# Changing an antibody against ribonuclease P protein

The target was the ribonuclease P protein component from Pseudomonadota: MVISKKIYHSSYSSIFFDDDSPDLKLKIVVKKKDYSLAVQRNKIKRWIREIFNKNLLNNGYVVVVRSGFLETGFKNISSDFQTALDNFVKGR

The starting antibody Fv, numbered sequentially along each chain, was: VH: QVQLVESGGGLVKPGGSLRLSCAASGFTFSSYIMSWVRQAPGKGLEWVGRIRRKANGYTTDYAAPVKGRFTFSRDDSKNTLYLQMSSLKTEDTALYYCTTEPTLLEMSPDSPQYWGQGTLVTVSS VL: DIQMTQSPSSLSASVGDRVTITCRASQSVYELLNWYQQKPGKAPKFLIYAPVGPQGGVPSRFRGSGSGTDFTLTISSLQPEDFATYYCQQIEVLPRTFGQGTKVEIK

Co-folded model of the target and the binder:
């Protein structure tokens, strides 16, 4: 039985849905060891919130960010996330 | 100060029954998924199962060795978790810990997992 | 069920040593792995939640790394209070499963 559903996994990020806390707001995990500057971490959070808000997805999701995220760029990340989120919603 | 205090352990013969309790204080009990973890003497940790929150319908999940024999319940008004054990076997002998179960959305550096000190159950003929 | 295998089962080390404990999952658990410390006669203590990092108050000498099936807990400079048994736990699927433990003893 799977409790946390993996939606997306790449070298720079993972997306999970938490079946136990579907009513809790989107959580974005950005570690200081990967992005030491607060301005970088805030930029990452802003990009992710924009993608999720556009899809009217807010609750139950966890996004884990790793090094390479900013370097991948908003356009590419948005495309990768969109494909994965669409597949997750379709398979429900 | 957060406390989880287990009680109800003891010596019981195979095939017997026991009811364990876990009294919680110092945190919002109803907001947590609660779990039992056991540790046989000199052995490692084994997850026994969990009971989810009211928002999840208080559903339960059990490890295979105890399914059908153990029943979890909780009373949020009394901040108490219960474990009803039946058809006990010698392999159920362990120290039983009450704990909160970590979830992805609830965990942060500032969101600790809480553990009790355990209550000993000995199943021996 | 996902089997978690820790290595080594025990080790002896001196204060100041670098200690590495490994944990291997029988299938991918992505980043979803916790580490615990247990001292004799005490309840386990939550140490590291892998996606988020160490719990507050955990000394910086403790570092978890890995994803997928292979994970490590490293203690960069062992202190007297670090002699304990360490457990990994996967949280990808039910049942939650622990490794068998690694006992770290003073040499």
């Amino acid at each position: 039985m799977v409790i946390s559903k993996k939606i997306y996994h790449s070298s720079y990020s993972s997306i999970f849905f938490d079946d136990d806390s579907p009513d809790l707001k989107l959580k974005i995990v950005v570690k200081k060891k990967d992005y030491s500057l607060a301005v970088q971490r805030n930029k990452i959070k802003r990009w992710i919130r924009e993608i999720f808000n556009k899809n009217l997805l807010n609750n139950g999701y966890v996004v884990v960010v790793r090094s390479g995220f900013l370097e991948t760029g908003f356009k590419n990340i948005s495309s990768d996330f969109q494909t994965a989120l669409d597949n997750f919603v379709k398979g429900r | 100060q957060v406390q989880l205090v287990e009680s109800g352990g003891g010596l019981v013969k195979p095939g017997g029954s026991l009811r364990l309790s876990c009294a919680a204080s110092g945190f919002t009990f109803s907001s947590y998924i609660m779990s039992w973890v056991r540790q046989a003497p000199g052995k490692g940790l084994e997850w026994v199962g969990r009971i989810r929150r009211k928002a999840n319908g208080y559903t339960t999940d059990y490890a295979a060795p105890v399914k059908g024999r153990f029943t979890f319940s909780r009373d949020d008004s009394k901040n108490t978790l219960y474990l009803q054990m039946s058809s006990l076997k010698t392999e159920d002998t362990a120290l039983y810990y009450c704990t909160t179960e970590p979830t992805l959305l609830e965990m942060s550096p500032d969101s600790p997992q809480y553990w009790g000190q355990g209550t000993l159950v000995t199943v021996s003929s | 069920d996902i089997q978690m295998t820790q290595s080594p089962s025990s080790l002896s080390a001196s204060v100041g040593d670098r200690v590495t404990i490994t944990c291997r999952a029988s299938q991918s658990v992505y980043e979803l792995l916790n580490w615990y410390q247990q001292k004799p006669g005490k309840a386990p203590k939550f140490l590291i939640y892998a996606p988020v990092g160490p719990q507050g108050g955990v000394p910086s000498r403790f570092r978890g790394s890995g994803s997928g099936t292979d994970f490590t807990l490293t203690i960069s400079s062992l202190q007297p209070e670090d002699f304990a048994t360490y457990y990994c736990q996967q949280i990808e699927v039910l049942p939650r499963t622990f490794g068998q433990g690694t006992k770290v003893e003073i040499k």

All structures and binding outcomes here were predicted by computer, not measured.

## Heavy N56D/T103D

When heavy N56D/T103D was introduced, we saw far looser predicted binding. Heavy N56, in CDR-H2, had hydrogen-bonded to the backbone of target D20, and heavy T103, in CDR-H3, had rested against the same residue. The mutant could not be placed reliably on the target. Adding negative charges beside an aspartate probably caused repulsion, though neither change was tested alone.

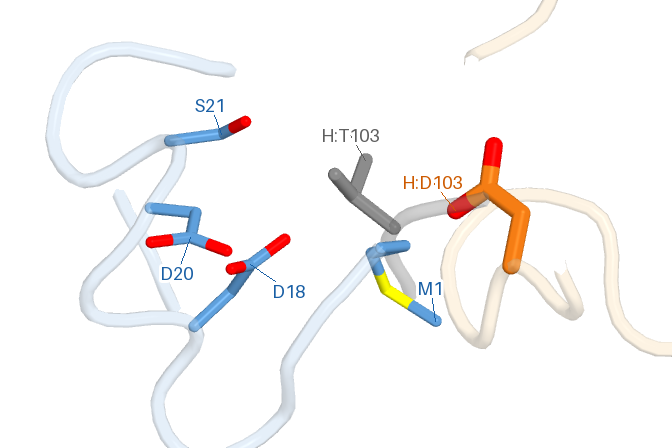
Heavy T103D near target M1, D18, D20 and S21, with the old side chain gray, the new one orange and target residues blue. These views use one predicted model apiece and draw its polar contacts as dashes; the description keeps to bonds found in a majority of the models.

## Heavy I33P

Heavy I33P was predicted to make the antibody a much looser binder than the running best, still the starting design. The CDR-H1 isoleucine had lain against target D20, and with proline no dependable complex emerged. Proline restricts the backbone and lacks an amide hydrogen, so it may have distorted the loop as well as removing that contact.

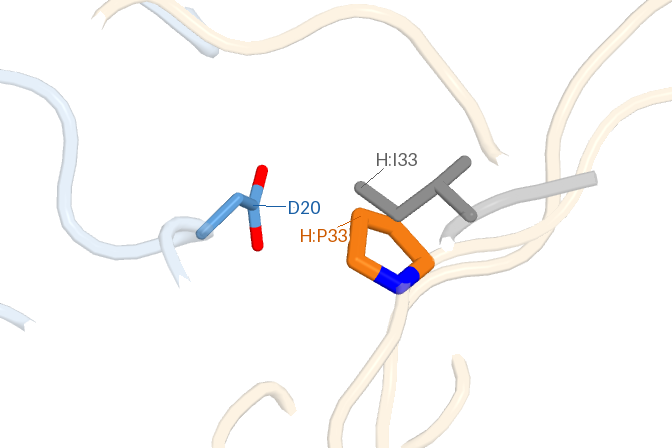
Heavy I33P beside target D20.

## Light Y30W/V93M

With light Y30W/V93M, binding was predicted to stay about the same. In CDR-L1, light Y30 had touched target K6 and F16, whereas tryptophan touched K6 and H9. In CDR-L3, methionine kept the valine's contact with target V2 and also reached M1. Light E92 gained a backbone hydrogen bond to target I3, while heavy L104 lost one to target D18. Gains and losses seemed to cancel, and the changes were not kept.

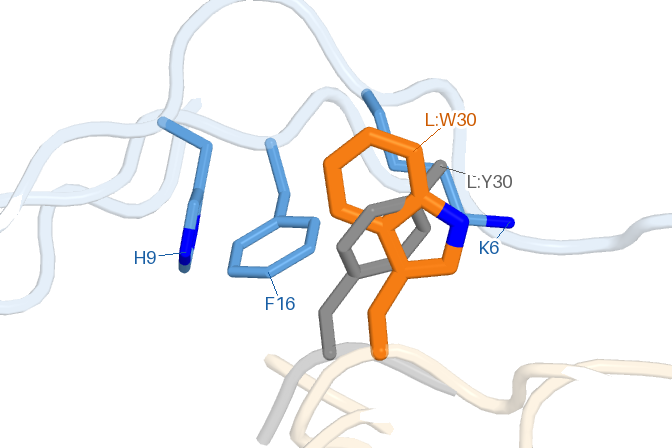
Light Y30W with target K6, H9 and F16.

## Heavy L105P

Introducing heavy L105P gave far looser modelled binding. This CDR-H3 leucine had nestled among target D18, S21, L24, K27, G60 and V62, with its backbone hydrogen-bonded to D18. The mutant had no convincing bound arrangement. Proline probably disrupted both the loop's backbone bonding and its fit in this pocket.

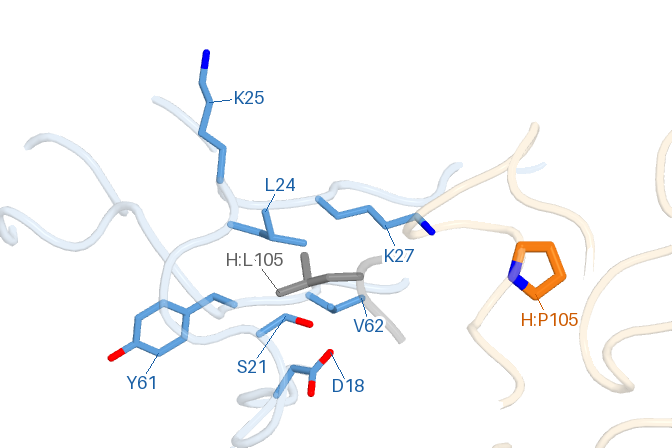
Heavy L105P laid onto the earlier design's pose, near target D18, S21, L24, K27 and V62.

## Light P51M

Light P51M made a tighter predicted binder, and it became the running best. The CDR-L2 proline had only grazed target V29, K31 and V64. Methionine settled against target V62 and V64, and heavy T103 gained contact with target S21. A longer, flexible nonpolar side chain seemed to suit these strand valines, which offer a hydrophobic surface to cover.

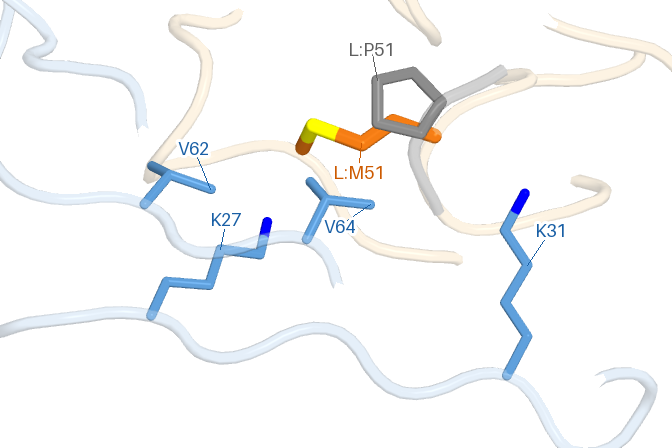
Light P51M with target K27, K31, V62 and V64.

## Light Y30L

Once light Y30L was introduced, predicted binding weakened. In the running best, the tyrosine lay against target K6, H9 and F16, but leucine missed H9. Elsewhere, heavy T103 lost hydrogen bonds to target D18 and S21, although heavy R53 gained a salt bridge to target D23 and heavy E101 no longer sat close to the like charge of target D20. Leucine may have covered this patch less well than a broad aromatic ring, so tyrosine stayed.

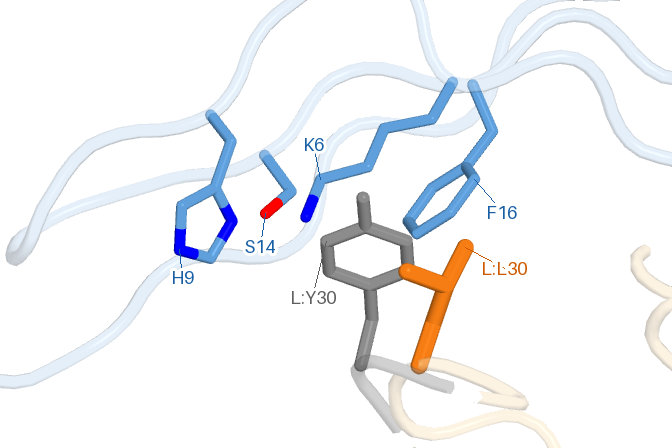
Light Y30L with target K6, H9, S14 and F16.

## Heavy L104N

With heavy L104N, we saw much looser predicted binding. The CDR-H3 leucine had pressed against target F16 and D18 while its backbone hydrogen-bonded to D18 and K27. The asparagine mutant found no reliable placement. A polar amide was probably a poor replacement for a hydrocarbon against the phenylalanine ring.

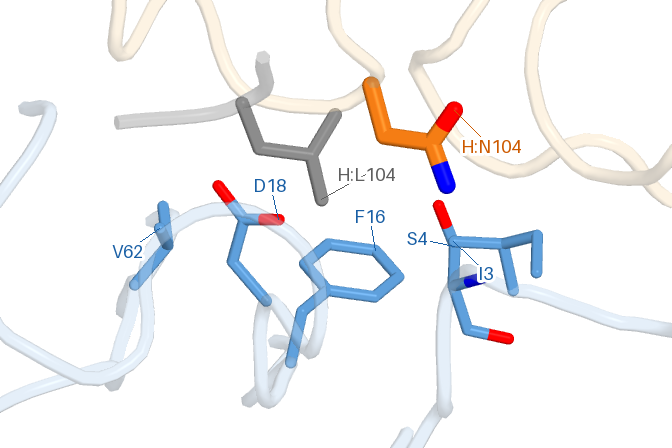
Heavy L104N laid onto the earlier design's pose, near target F16, D18 and V62.

## Heavy A55K and light M51I

Heavy A55K with light M51I was predicted to make the antibody a tighter binder, and both were carried forward. Heavy A55, in CDR-H2, had made no lasting contact, whereas lysine formed a salt bridge with target D23. Light I51 kept the methionine's contact with target V64 and traded V62 for F16. Heavy R52 lost its hydrogen bond to the backbone of target D19. Another positive charge plausibly suited this acidic loop, but the credit belonged to the pair.

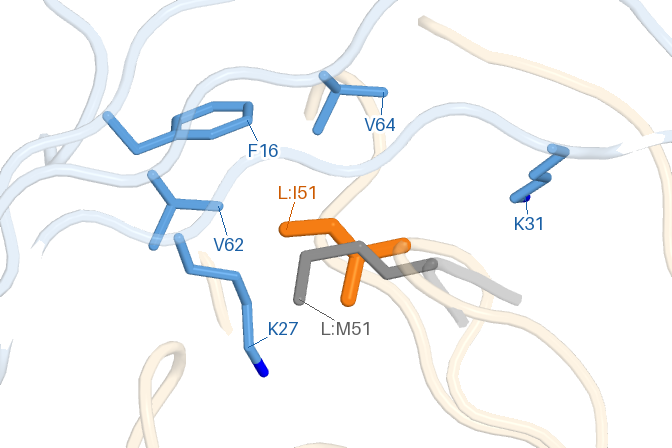
Light M51I with target F16, K27, K31, V62 and V64.

## Heavy L105V and light I91V

When heavy L105V and light I91V went in, binding was predicted to weaken. Heavy V105 touched target D18, L24 and V62 and made backbone hydrogen bonds to D18 and K27, but lacked the leucine's packing against S21, K27 and G60. In CDR-L3, light I91 had brushed target K5, and valine made no steady contact. Heavy L104 also lost its backbone bond to target K27. The shorter side chains may have left space unfilled, and neither was kept.

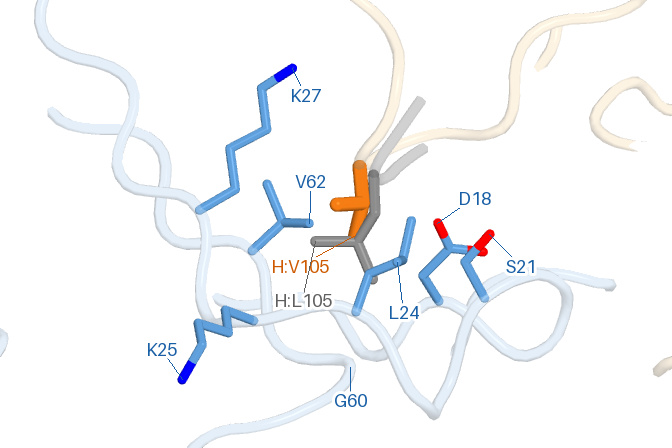
Heavy L105V among target D18, S21, L24, K27, G60 and V62.

## Heavy R50V/M107Y

Introducing heavy R50V/M107Y produced far looser modelled binding. Heavy R50, in CDR-H2, had formed a salt bridge with target D20, and heavy M107, in CDR-H3, a backbone hydrogen bond with target K27. No trustworthy complex was obtained. Valine cannot pair with a carboxylate, which offered one explanation, but the bulky tyrosine could also have disturbed its loop.

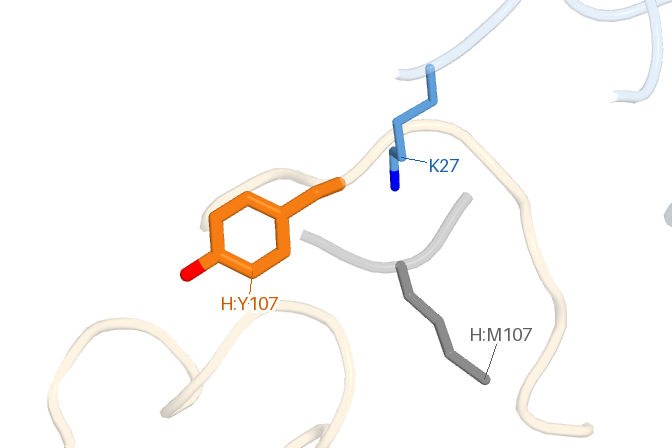
Heavy M107Y laid onto the earlier design's pose, beside target K27.

## Light R96Y

Light R96Y was expected to make a tighter binder than the running best, which it replaced. The CDR-L3 arginine had sat near target K5, positive charge against positive charge. Tyrosine hydrogen-bonded to K5 instead, and the backbones of light I91 and E92 gained hydrogen bonds to it too. Removing the repulsion probably let the lysine settle against this loop.

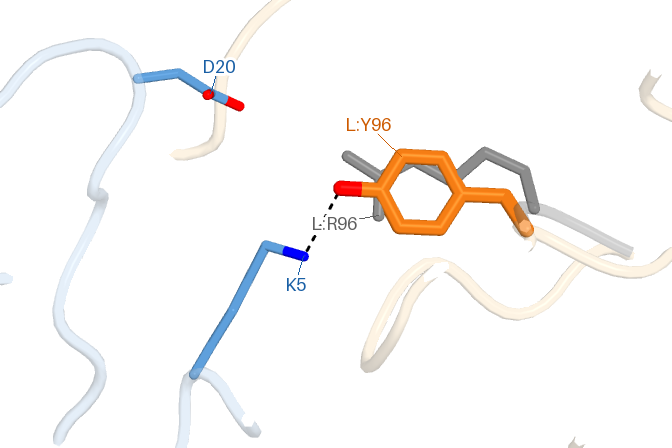
Light R96Y with target K5 and D20.

## Heavy L105F and light I51Q

With heavy L105F and light I51Q, predicted binding weakened sharply. Phenylalanine touched the same target residues as leucine but lost the backbone hydrogen bond to D18, and nearby heavy T103 lost contacts with target D18, D20 and S21. Light Q51 gave up the isoleucine's packing on target F16 and V64, making a backbone hydrogen bond to K31 instead. The large ring may have crowded its pocket, the polar glutamine may have suited the hydrophobic patch poorly, or both.

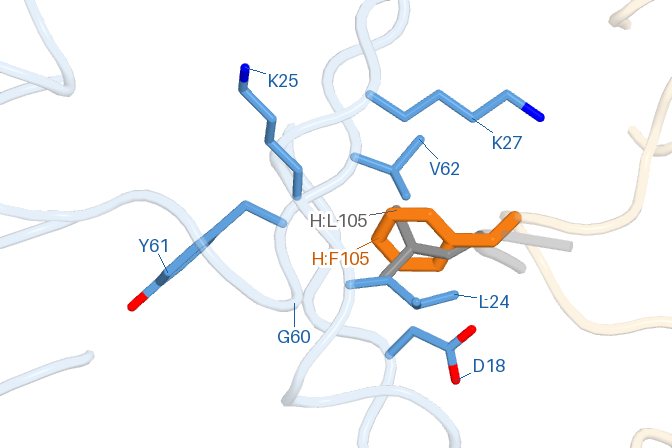
Heavy L105F among target D18, L24, K27, G60 and V62.

## Heavy R50K and light E31D

After heavy R50K and light E31D were introduced, we saw steady predicted binding. Heavy K50 preserved the salt bridge to target D20. In CDR-L1, light D31 preserved the one to target R66, though it lost the glutamate's hydrogen bond to S14 and contact with V64. Elsewhere, the heavy chain lost some hydrogen bonds and gained some packing. Keeping the charges appeared to be enough, but the running best stood.

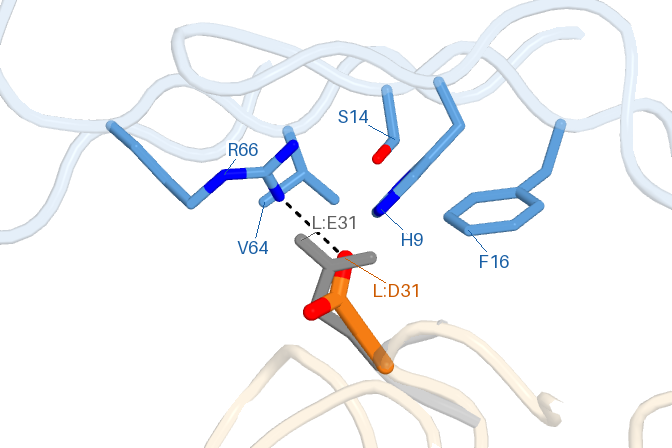
Light E31D with target S14, V64 and R66.

## Light Y30H

Light Y30H was predicted to make the antibody a far looser binder. Histidine touched target K6, H9 and F16 just as tyrosine had, and the only loss was a hydrogen bond from light E92 to the backbone of target K5. The contacts did not explain so large a drop. Taken with the leucine and tryptophan mutants, it suggested a preference for a large aromatic side chain here.

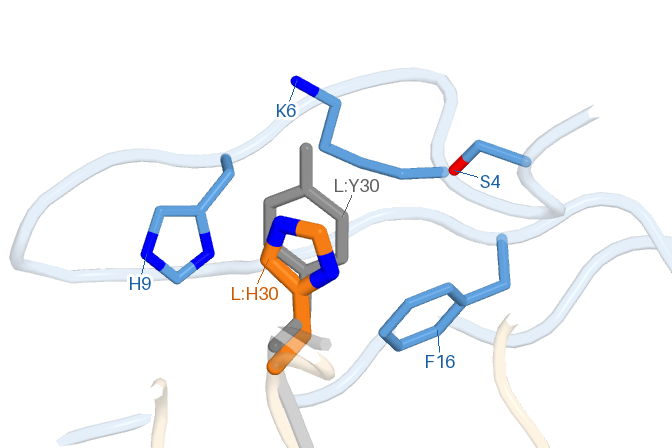
Light Y30H with target S4, K6, H9 and F16.

## Light L32I/V52D

When light L32I/V52D was introduced, binding was predicted to weaken greatly. Light L32, in CDR-L1, had lain against target K5 and F16, while light V52, in CDR-L2, had only skimmed target K27, V29 and K31. The mutant's position on the target was uncertain. Branching nearer the backbone may have spoiled the fit at light 32, or the aspartate may have been costly to bury beside target V29, despite the neighboring lysines.

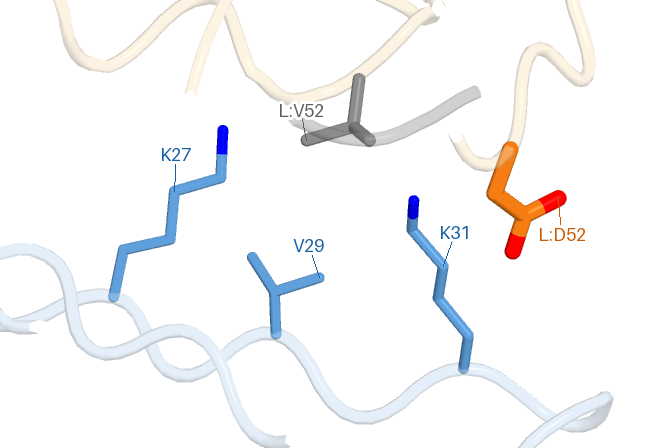
Light V52D laid onto the earlier design's pose, near target K27, V29 and K31.

## Heavy R52Y and light A50Q

Heavy R52Y with light A50Q gave much looser modelled binding. Tyrosine touched and hydrogen-bonded to target D20 but could not replace the arginine's salt bridge. Its CDR-H2 neighbors, heavy R53 and N56, lost hydrogen bonds to target S21 and the D20 backbone, respectively. In CDR-L2, light Q50 kept the alanine's backbone bond to target K31. These losses pointed toward the heavy change, although it was not tested separately.

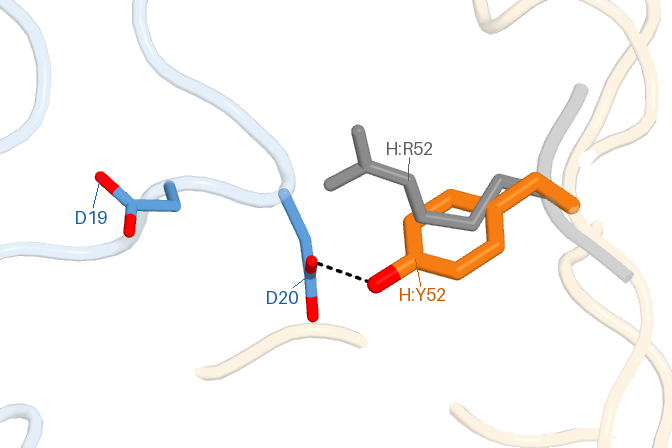
Heavy R52Y beside target D19 and D20.

## Heavy L105H and light I51M

Heavy L105H with light I51M made a tighter predicted binder, and this mutant became the running best. Histidine kept most of the leucine's packing while adding hydrogen bonds to target D18 and the backbones of L24 and K25, plus one from its own backbone to K27. Light M51 returned to target V62 and V64, leaving F16, and light V52 gained contact with target V29. Histidine seemed able both to fill the pocket and to satisfy its polar rim, though its share of the gain was not isolated.

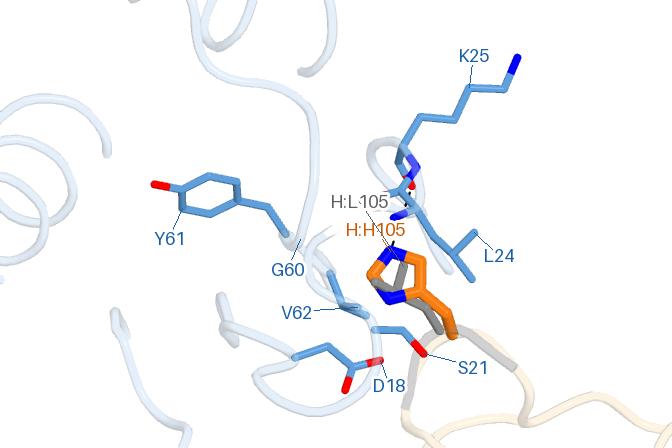
Heavy L105H among target D18, S21, L24, K25, G60 and V62.

## Heavy H105T and light L32F

With heavy H105T and light L32F, predicted binding weakened markedly. Threonine still hydrogen-bonded to target D18 and, through its backbone, to K27, but it packed only against L24 and lost the bonds to the L24 and K25 backbones. Light F32 kept contact with target F16 but not K5. Heavy L104 lost both of those contacts, and light E31 lost its bond to target S14. An underfilled pocket and crowding around F16 were both plausible causes, and neither change was kept.

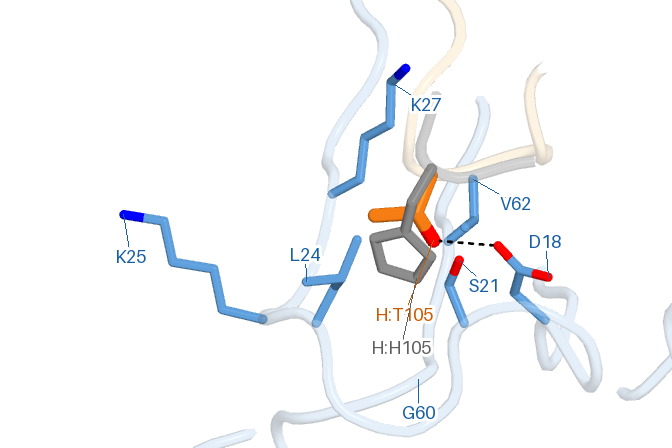
Heavy H105T among target D18, S21, L24, K25, K27, G60 and V62.

## The resulting antibody

The best design overall carried heavy A55K/L105H and light P51M/R96Y. It was predicted to bind far better than the start, with a confidently modelled interface.

Its sequence was: VH: QVQLVESGGGLVKPGGSLRLSCAASGFTFSSYIMSWVRQAPGKGLEWVGRIRRKKNGYTTDYAAPVKGRFTFSRDDSKNTLYLQMSSLKTEDTALYYCTTEPTLHEMSPDSPQYWGQGTLVTVSS VL: DIQMTQSPSSLSASVGDRVTITCRASQSVYELLNWYQQKPGKAPKFLIYAMVGPQGGVPSRFRGSGSGTDFTLTISSLQPEDFATYYCQQIEVLPYTFGQGTKVEIK

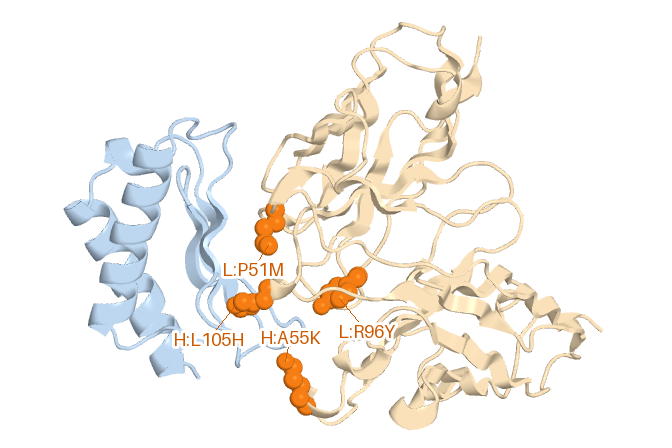
The whole final complex, with the target pale blue, the antibody pale orange and side chains that differ from the start as orange spheres.

## What the target wanted

Around the target's acidic loop, the predictions favored positive charge: arginine or lysine at heavy 50 and arginine at heavy 52 for target D20, and lysine at heavy 55 for target D23. Heavy I33, R53, N56 and T103 completed this site. In CDR-H3, they favored hydrophobic leucine at heavy 104 against target F16, and a medium-sized residue filling the pocket at heavy 105, with histidine adding hydrogen bonds.

On the light chain, the predictions favored a large aromatic residue at 30, an acid at 31 for target R66, leucine at 32, and methionine or isoleucine at 51 against target V64. At light 96, a neutral hydrogen-bonding tyrosine suited target K5.

They argued against proline at heavy 33 or 105, asparagine at heavy 104, leucine or histidine at light 30, and positive charge at light 96. Less certainly, because the changes came in pairs, they disfavored added acids or lost positive charges near target D20, small or oversized residues at heavy 105, and polar or charged replacements at light 51 and 52.